Scientist: The target is the hydrogenase maturation factor HypA from a Thorarchaeota archaeon, and the binder is a nanobody, numbered sequentially rather than by an antibody scheme.

Target: MHEFSAACSIVDAALEGAKGHDIKRITSVNIDLGEFTFLIPEQLAFNFEIASQNTILEGAELKISPVKGRLLCSECGYEGEVEPDPDVPEQIAMFAPMKCPKCGSSATEITGGKEFVITNIEAEVAT

Starting nanobody: QVQLVESGGGLVQAGGSLRLSCAASGRTFIIFNMGWFRQAPGKEREFVAAINWNDGSTYYADSVKGRFTISRDNAKNTVYLQMNSLKPEDTAVYYCAAKILERDGFKFTLRDYWGQGTQVTVSS

In silico complex, binder last:
């Protein structure tokens, strides 16, 4: 349910990145989207279309590349990919440690997938 | 980068009420969720209540339903916990928690923040 707020932030970042350049319009924005952001790619792209209206991003494509979560377990030393547990409500799960997929320990740290990054912006420059 | 500051704890007799507040402050950030946890001595930290910052949906532990109410003030980046009909078993340190999206240029990170905690003591 946070896709609109995130989409607005993406638009703001792209507009800030366009400052100081003669950018006529932005045609696409590429992001790497971590799974532990809990942002749904299809919903994020839909909200990006809404948030980009009446800006130089209007009509731009949001290109999303998913990034898997990663976890380090201090109990057994597991270090690798992990998926969010779909059975735990977001409001509760986001404040509790993820369990290690190998040993079940709560002595874990999420080391990847909690972020998203704008990796590329394509634009038309003013002539 | 974000700081959470709780207030409103104290000593109260059983059957009494307290209102906790927690304000988020810092540079550019977006609150996704805020909530309250509590920890009594010798026990594990337990969930009390949470609120979705976008749509206002609320969630409560069974032990506090009907007695506690979580609410928010979006303009002040503040969450509240109204605690009514307090019992001695509600005695704990209460922690504010937030899941916050932070931006640094083109990088966005969803981070967990915790307050320092505020003591609530309910005497019989």
């Amino acid at each position: 349910m946070h896709e609109f707020s995130a989409a607005c932030s993406i638009v703001d970042a792209a507009l800030e990145g366009a400052k100081g350049h003669d950018i006529k319009r932005i045609t696409s924005v590429n992001i790497d989207l971590g799974e532990f952001t809990f942002l749904i790619p299809e919903q994020l792209a839909f909200n990006f279309e809404i948030a980009s209206q009446n800006t130089i991003l209007e009509g731009a494509e949001l290109k999303i590349s998913p990034v898997k979560g990663r976890l380090l377990c201090s109990e057994c030393g597991y270090e690798g990919e992990v998926e969010p547990d779909p059975d735990v409500p977001e409001q509760i799960a986001m404040f509790a440690p993820m369990k290690c997929p190998k040993c079940g320990s709560s002595a874990t740290e999420i080391t990847g997938g909690k972020e998203f990054v704008i990796t590329n912006i394509e634009a038309e420059v003013a002539t | 980068q974000v700081q959470l500051v709780e207030s409103g704890g104290g000593l109260v007799q059983a059957g009494g009420s307290l209102r906790l507040s927690c304000a988020a402050s810092g540079r550019t950030f977006i609150i996704f969720n805020m909530g309250w946890f509590r920890q009594a001595p010798g026990k594990e930290r337990e969930f009390v209540a949470a609120i979705n910052w976008n749509d206002g949906s609320t969630y409560y532990a069974d032990s506090v339903k009907g007695r506690f109410t979580i609410s928010r003030d979006n303009a002040k980046n503040t969450v509240y916990l109204q605690m009514n009909s307090l019992k001695p078993e509600d005695t704990a340190v209460y922690y504010c928690a937030a899941k916050i999206l932070e931006r640094d240029g083109f990088k966005f990170t969803l981070r967990d923040y915790w307050g320092q905690g505020t003591q609530v003591t309910v005497s019989s």

Where is the site?

Colleague: It spans the target's N-terminal helix, a loop around Leu39, a helix carrying Met94 and Phe95, and a strand around Phe116. All structures and binding outcomes here are computed, not measured.

Scientist: The first mutant changes binder tyrosine 59 to leucine, arginine 103 to valine and phenylalanine 106 to isoleucine. Tyr59 contacts target Gln91, Arg103 pairs with target Glu16, and Phe106 covers target Ala13, Gly17, Ile118 and Ile121. Briefly: these replacements and predicted binding?

Colleague: They impair it severely. No reliable complex emerges, so there are no contacts to interpret, and no single replacement can be blamed.

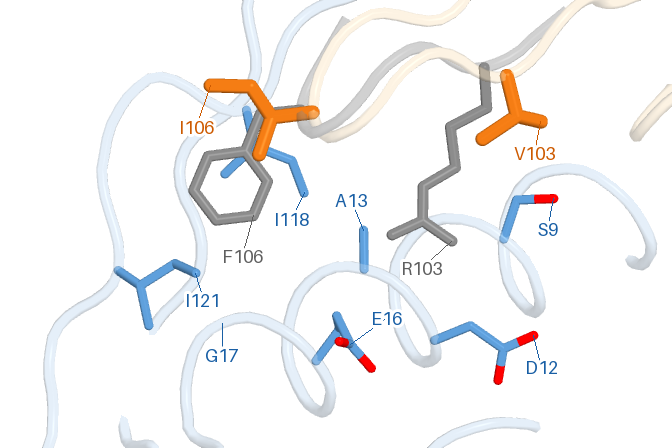
Phenylalanine 106 to isoleucine and arginine 103 to valine near target Ala13, Glu16 and Ile118, with old side chains gray, new ones orange and target residues blue. The close-ups each come from a single predicted structure, whose polar contacts are dashed; some don't hold up in repeat predictions, and the text doesn't count them.

Scientist: Take asparagine 54 to serine, lysine 107 to arginine and aspartate 112 to glutamate. The old residues respectively hydrogen-bond to target Met1's backbone, pair with Glu115 and graze Met94. Would this help or hurt?

Colleague: Help, the predictions say, and this becomes the parent sequence. Ser54 keeps the bond and also packs against target Met1, while Glu112 reaches target Phe95. Added contact may outweigh the salt bridge missing at Arg107, though the credit is shared.

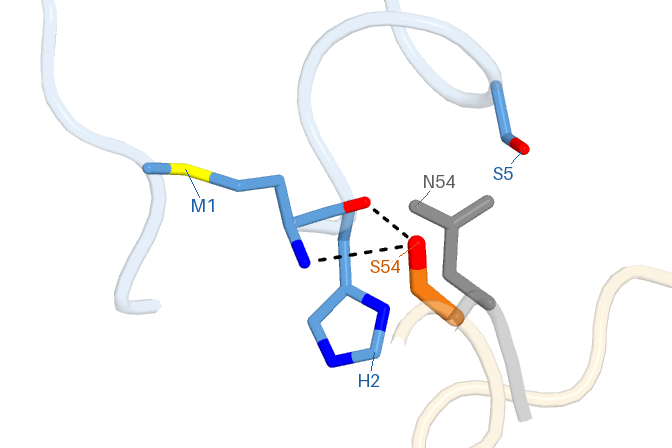
Asparagine 54 to serine beside target Met1, His2 and Ser5.

Scientist: Phe32 lies against target His2, Leu39 and Met94, and Leu110 against target Thr37. Do phenylalanine 32 to tyrosine and leucine 110 to proline leave binding unchanged?

Colleague: No, predicted binding falls sharply. Tyr32 keeps those contacts, but Pro110 only brushes target Lys114. Proline lacks a backbone NH and may disturb the loop, although tyrosine's hydroxyl could also cost something.

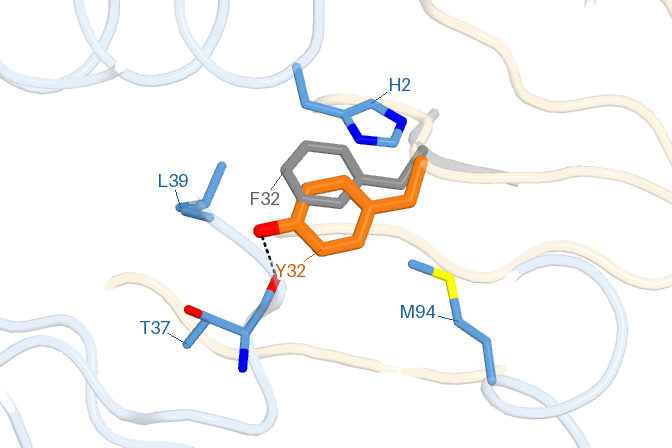
Phenylalanine 32 to tyrosine among target His2, Leu39 and Met94.

Scientist: Asn52 hydrogen-bonds to target Glu90, Arg107 skims target Phe116 and Val117, and Glu112 touches target Phe95. With asparagine 52 to leucine, arginine 107 to serine and glutamate 112 to isoleucine, would the binder lose grip?

Colleague: Yes, its modelled grip would loosen greatly. Leu52 rests on target Gln91 without the hydrogen bond, and binder Asn33 loses its bond to target His2. The other replacements keep similar contacts, so lost polar bonding may contribute.

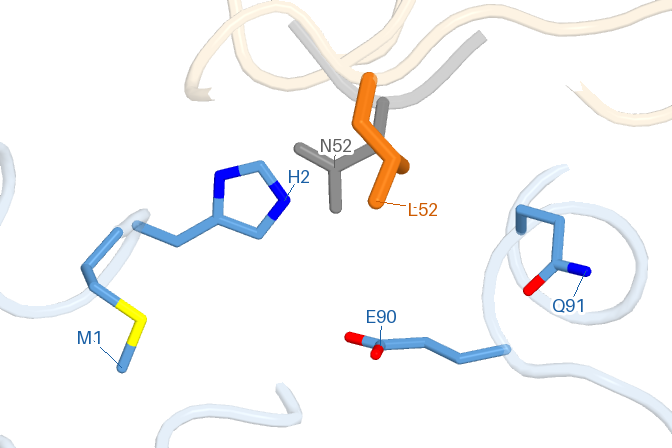
Asparagine 52 to leucine near target Glu90 and Gln91.

Scientist: Lys99 hydrogen-bonds to target Met94's backbone and, like Glu112, touches target Phe95. Assess whether phenylalanine 32 to leucine, lysine 99 to methionine and glutamate 112 to leucine damage binding.

Colleague: They do; predicted binding suffers. Leu32 no longer reaches target Leu39 or Met94, Met99 loses the bond and Phe95, and Leu112 retains Phe95. Thinner packing is a plausible cause.

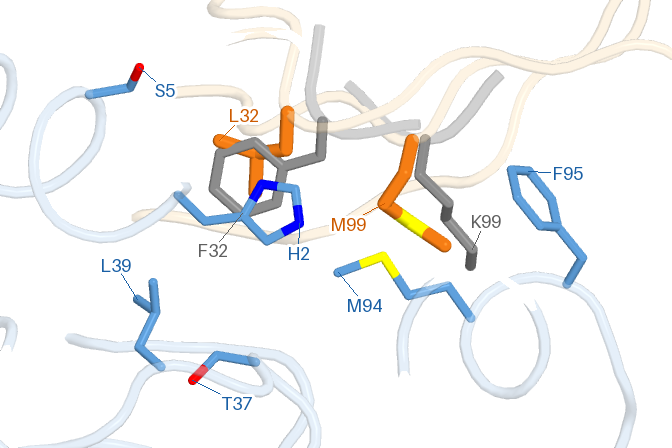
Phenylalanine 32 to leucine and lysine 99 to methionine around target Leu39, Met94 and Phe95.

Scientist: Arg103 touches target Ala13 and forms a salt bridge with Glu16. Briefly: arginine 103 to tyrosine and binding?

Colleague: It greatly impairs predicted binding. Tyr103 lies against target Ser9 instead. A neutral ring probably cannot replace a positive charge beside that acidic helix face.

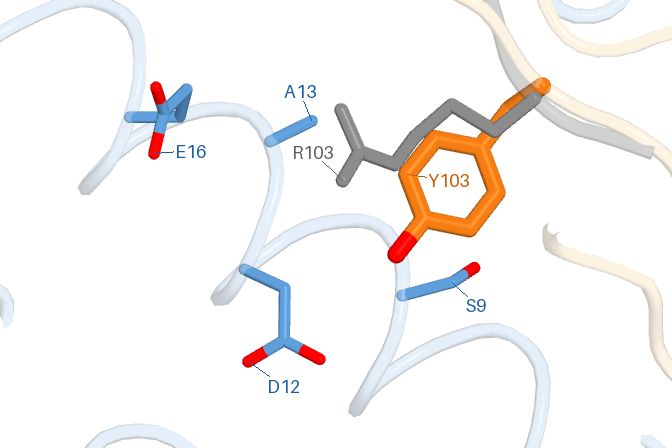
Arginine 103 to tyrosine near target Ser9, Ala13 and Glu16.

Scientist: Besides its ring contacts, Phe106 bonds backbone to backbone with target Ile118. Would phenylalanine 106 to glutamate help or hurt?

Colleague: Hurt, heavily, in the predictions. Glu106 holds on to target Ile118 but loses Ala13, Gly17 and Ile121. A carboxylate likely suits this nonpolar pocket poorly.

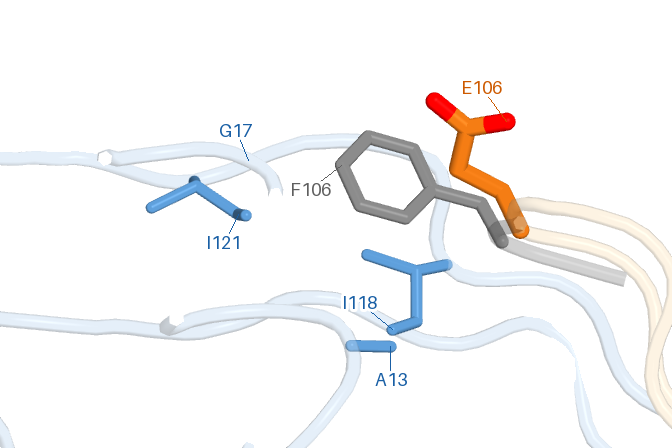
Phenylalanine 106 to glutamate among target Ala13, Gly17, Ile118 and Ile121.

Scientist: At the same pocket, does phenylalanine 106 to valine leave binding unchanged?

Colleague: No, computed binding goes down, though less than with glutamate. Val106 also keeps only target Ile118. It is suitably hydrophobic but apparently too short to span from strand to helix.

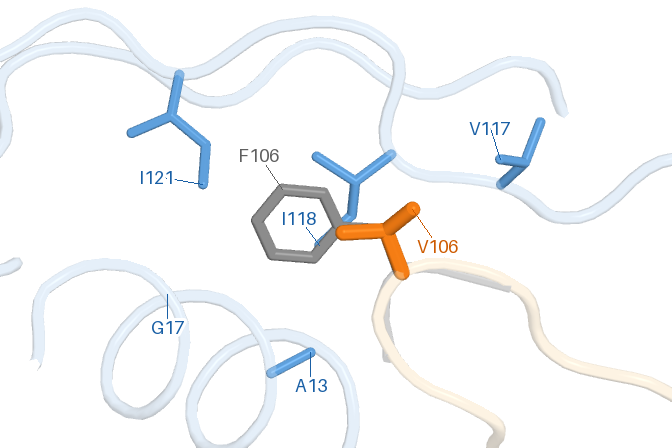
Phenylalanine 106 to valine near target Ala13, Ile118 and Ile121.

Scientist: Return to Phe32, on target His2, Leu39 and Met94, and Leu110, on target Thr37. Would a mutant with phenylalanine 32 to arginine and leucine 110 to lysine lose grip?

Colleague: Yes, its predicted grip would loosen drastically, with no dependable binding arrangement. Burying charges where hydrophobic side chains sit may be the problem.

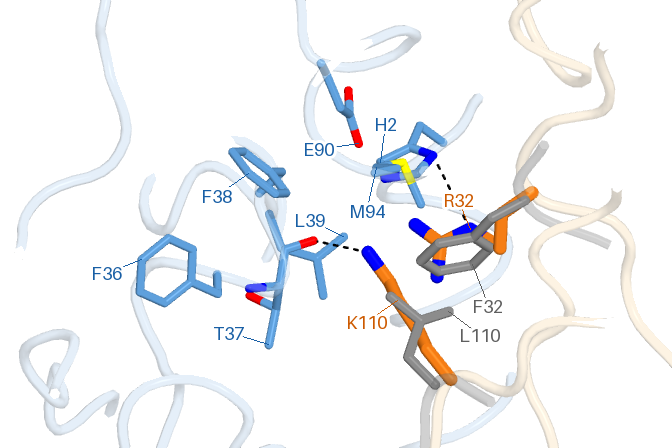
Phenylalanine 32 to arginine and leucine 110 to lysine near target Thr37, Leu39 and Met94.

Scientist: Asn33 hydrogen-bonds to target His2 and Gln91's backbone while touching Met94 and Phe95. Assess whether asparagine 33 to valine damages binding.

Colleague: It doesn't; predicted binding improves, and the parent sequence takes Val33. It gives up both bonds and nestles against target Gln91, Met94 and Phe95. This largely greasy patch seems to prefer a nonpolar partner.

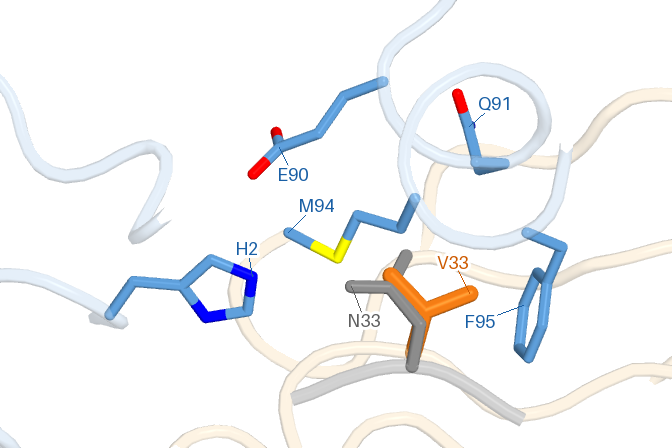
Asparagine 33 to valine beside target Gln91, Met94 and Phe95.

Scientist: Asn52 bonds to target Glu90, and Lys99 to target Met94's backbone. Briefly: asparagine 52 to aspartate plus lysine 99 to alanine, and binding?

Colleague: They improve predicted binding, and both join the parent sequence. Asp52 hydrogen-bonds to target His2 and Gln91, perhaps offsetting the like charge of nearby Glu90. Ala99 still touches target Met94 and Phe95, possibly sparing the cost of burying a lysine. Their effects aren't separable.

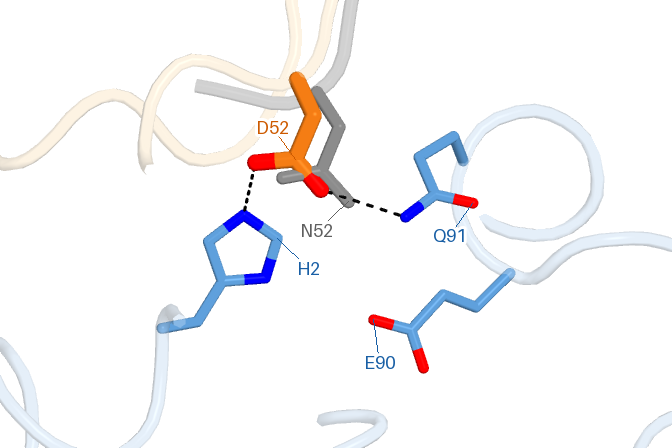
Asparagine 52 to aspartate near target His2, Glu90 and Gln91.

Scientist: Val33 sits on that patch, Ser54 on target Met1, and Leu101 on target Ala6 and Phe116. Would valine 33 to alanine, serine 54 to aspartate and leucine 101 to serine help or hurt?

Colleague: Hurt, as modelled. Ala33 loses target Met94, Asp54 shifts to target His2 and Ser5, and Ser101 scarcely reaches target Phe116. Shrinking hydrophobic side chains probably leaves gaps.

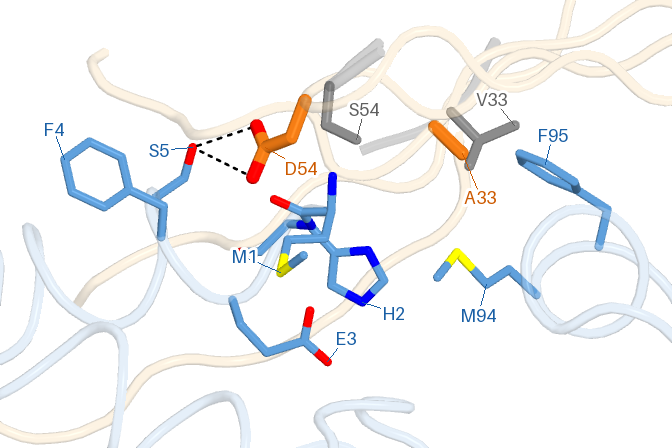
Valine 33 to alanine and serine 54 to aspartate near target Met1, Ser5 and Met94.

Scientist: Phe106 still occupies the pocket between target Ala13 and Ile118. Does phenylalanine 106 to tryptophan leave binding unchanged?

Colleague: Yes, predicted binding is about the same, so the parent sequence keeps phenylalanine. Trp106 loses target Gly17 but adds Asn120 and a hydrogen bond to Ala13's backbone. Either ring appears to fill the pocket.

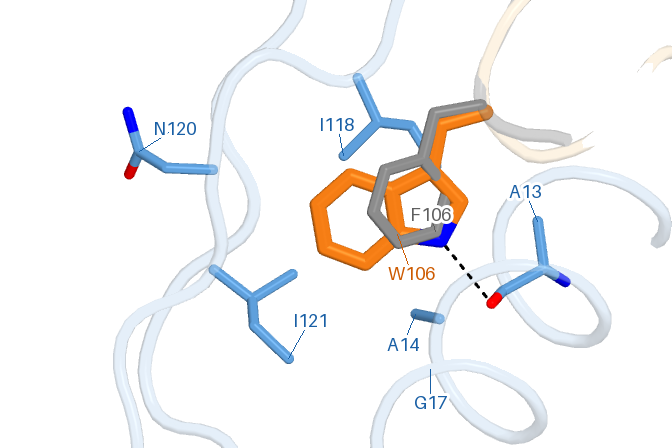
Phenylalanine 106 to tryptophan among target Ala13, Ile118, Asn120 and Ile121.

Scientist: Ala97 packs against target Phe95, which Ala98 only grazes. With alanine 97 to asparagine and alanine 98 to leucine, would the binder lose grip?

Colleague: Yes, its computed grip would loosen considerably. Both contacts persist, but binder Phe32 and Ala99 lose target Met94. Extra bulk at the base of CDR3 may displace its neighbours.

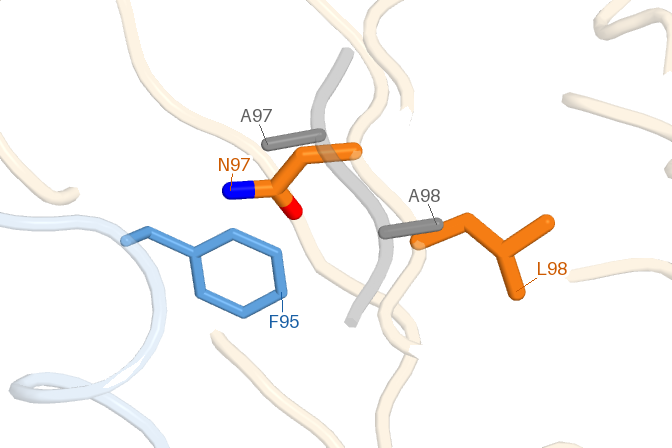
Alanine 97 to asparagine and alanine 98 to leucine beside target Phe95.

Scientist: Val33 and Ala99 both touch target Met94 and Phe95. Assess whether valine 33 to alanine with alanine 99 to lysine damages binding.

Colleague: It does; predicted binding suffers badly. Lys99 regains its bond to target Met94, but Ala33 loses that residue, and binder Arg107 loses a salt bridge it has re-formed with target Glu115. The restored bond apparently cannot compensate.

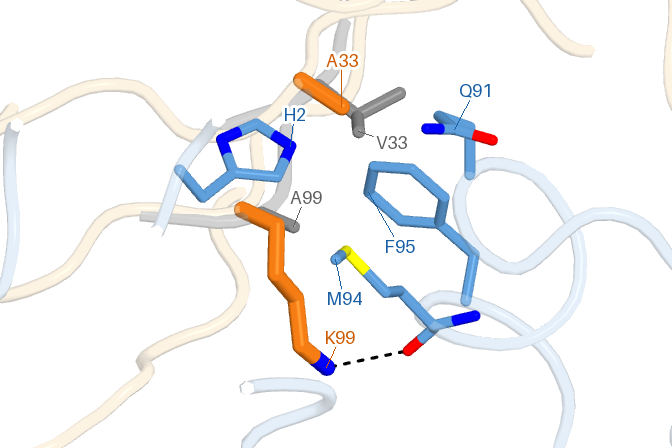
Valine 33 to alanine and alanine 99 to lysine near target Met94 and Phe95.

Scientist: Ala50 lightly touches target Gln91, and Ser54 bonds to target Met1. Briefly: alanine 50 to glycine plus serine 54 to arginine, and binding?

Colleague: They impair predicted binding. Arg54 preserves serine's contacts, Gly50 has no stable partner, and binder Asp52, Tyr59 and Leu101 each shed some packing. These contacts don't establish the cause.

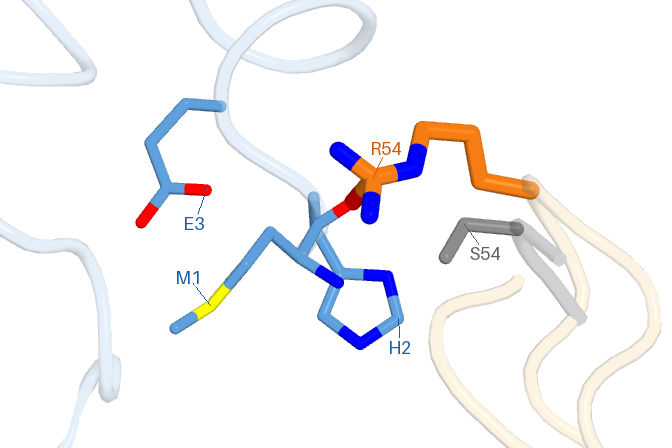
Serine 54 to arginine near target Met1, His2 and Glu3.

Scientist: Which design is best overall?

Colleague: The parent sequence with Val33, Asp52, Ser54, Ala99, Arg107 and Glu112. It has a confidently modelled interface and is predicted to bind far better than the start.

Final nanobody: QVQLVESGGGLVQAGGSLRLSCAASGRTFIIFVMGWFRQAPGKEREFVAAIDWSDGSTYYADSVKGRFTISRDNAKNTVYLQMNSLKPEDTAVYYCAAAILERDGFRFTLREYWGQGTQVTVSS

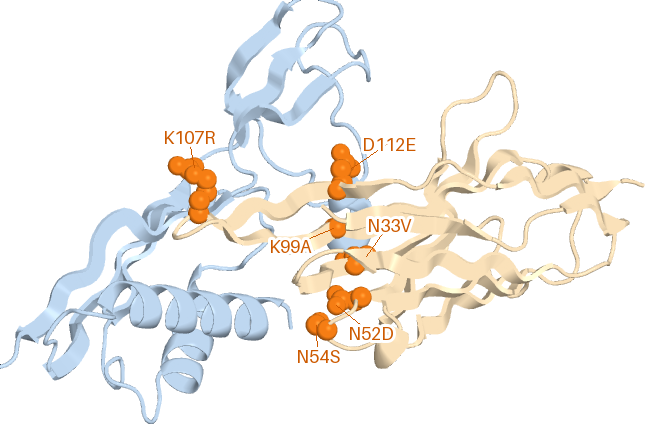
The whole final complex, with the target pale blue, the binder pale orange and side chains that differ from the start as orange spheres.

Scientist: What does this target want from a binder?

Colleague: The predictions favor a large aromatic at binder 106, arginine at 103 facing target Glu16, and valine at 33 against target Met94 and Phe95. CDR3 pairs with the target strand through backbone bonds from 106, 108 and 110. Less certainly, since these were changed in groups, they favor hydrophobic Phe32, Leu101 and Leu110, small residues at 97 to 99, and hydrogen-bonding ones at 52 and 54. They disfavor charged or undersized side chains in the nonpolar pockets, losing the Glu16 salt bridge, and probably proline at 110 or crowding beside target Phe95.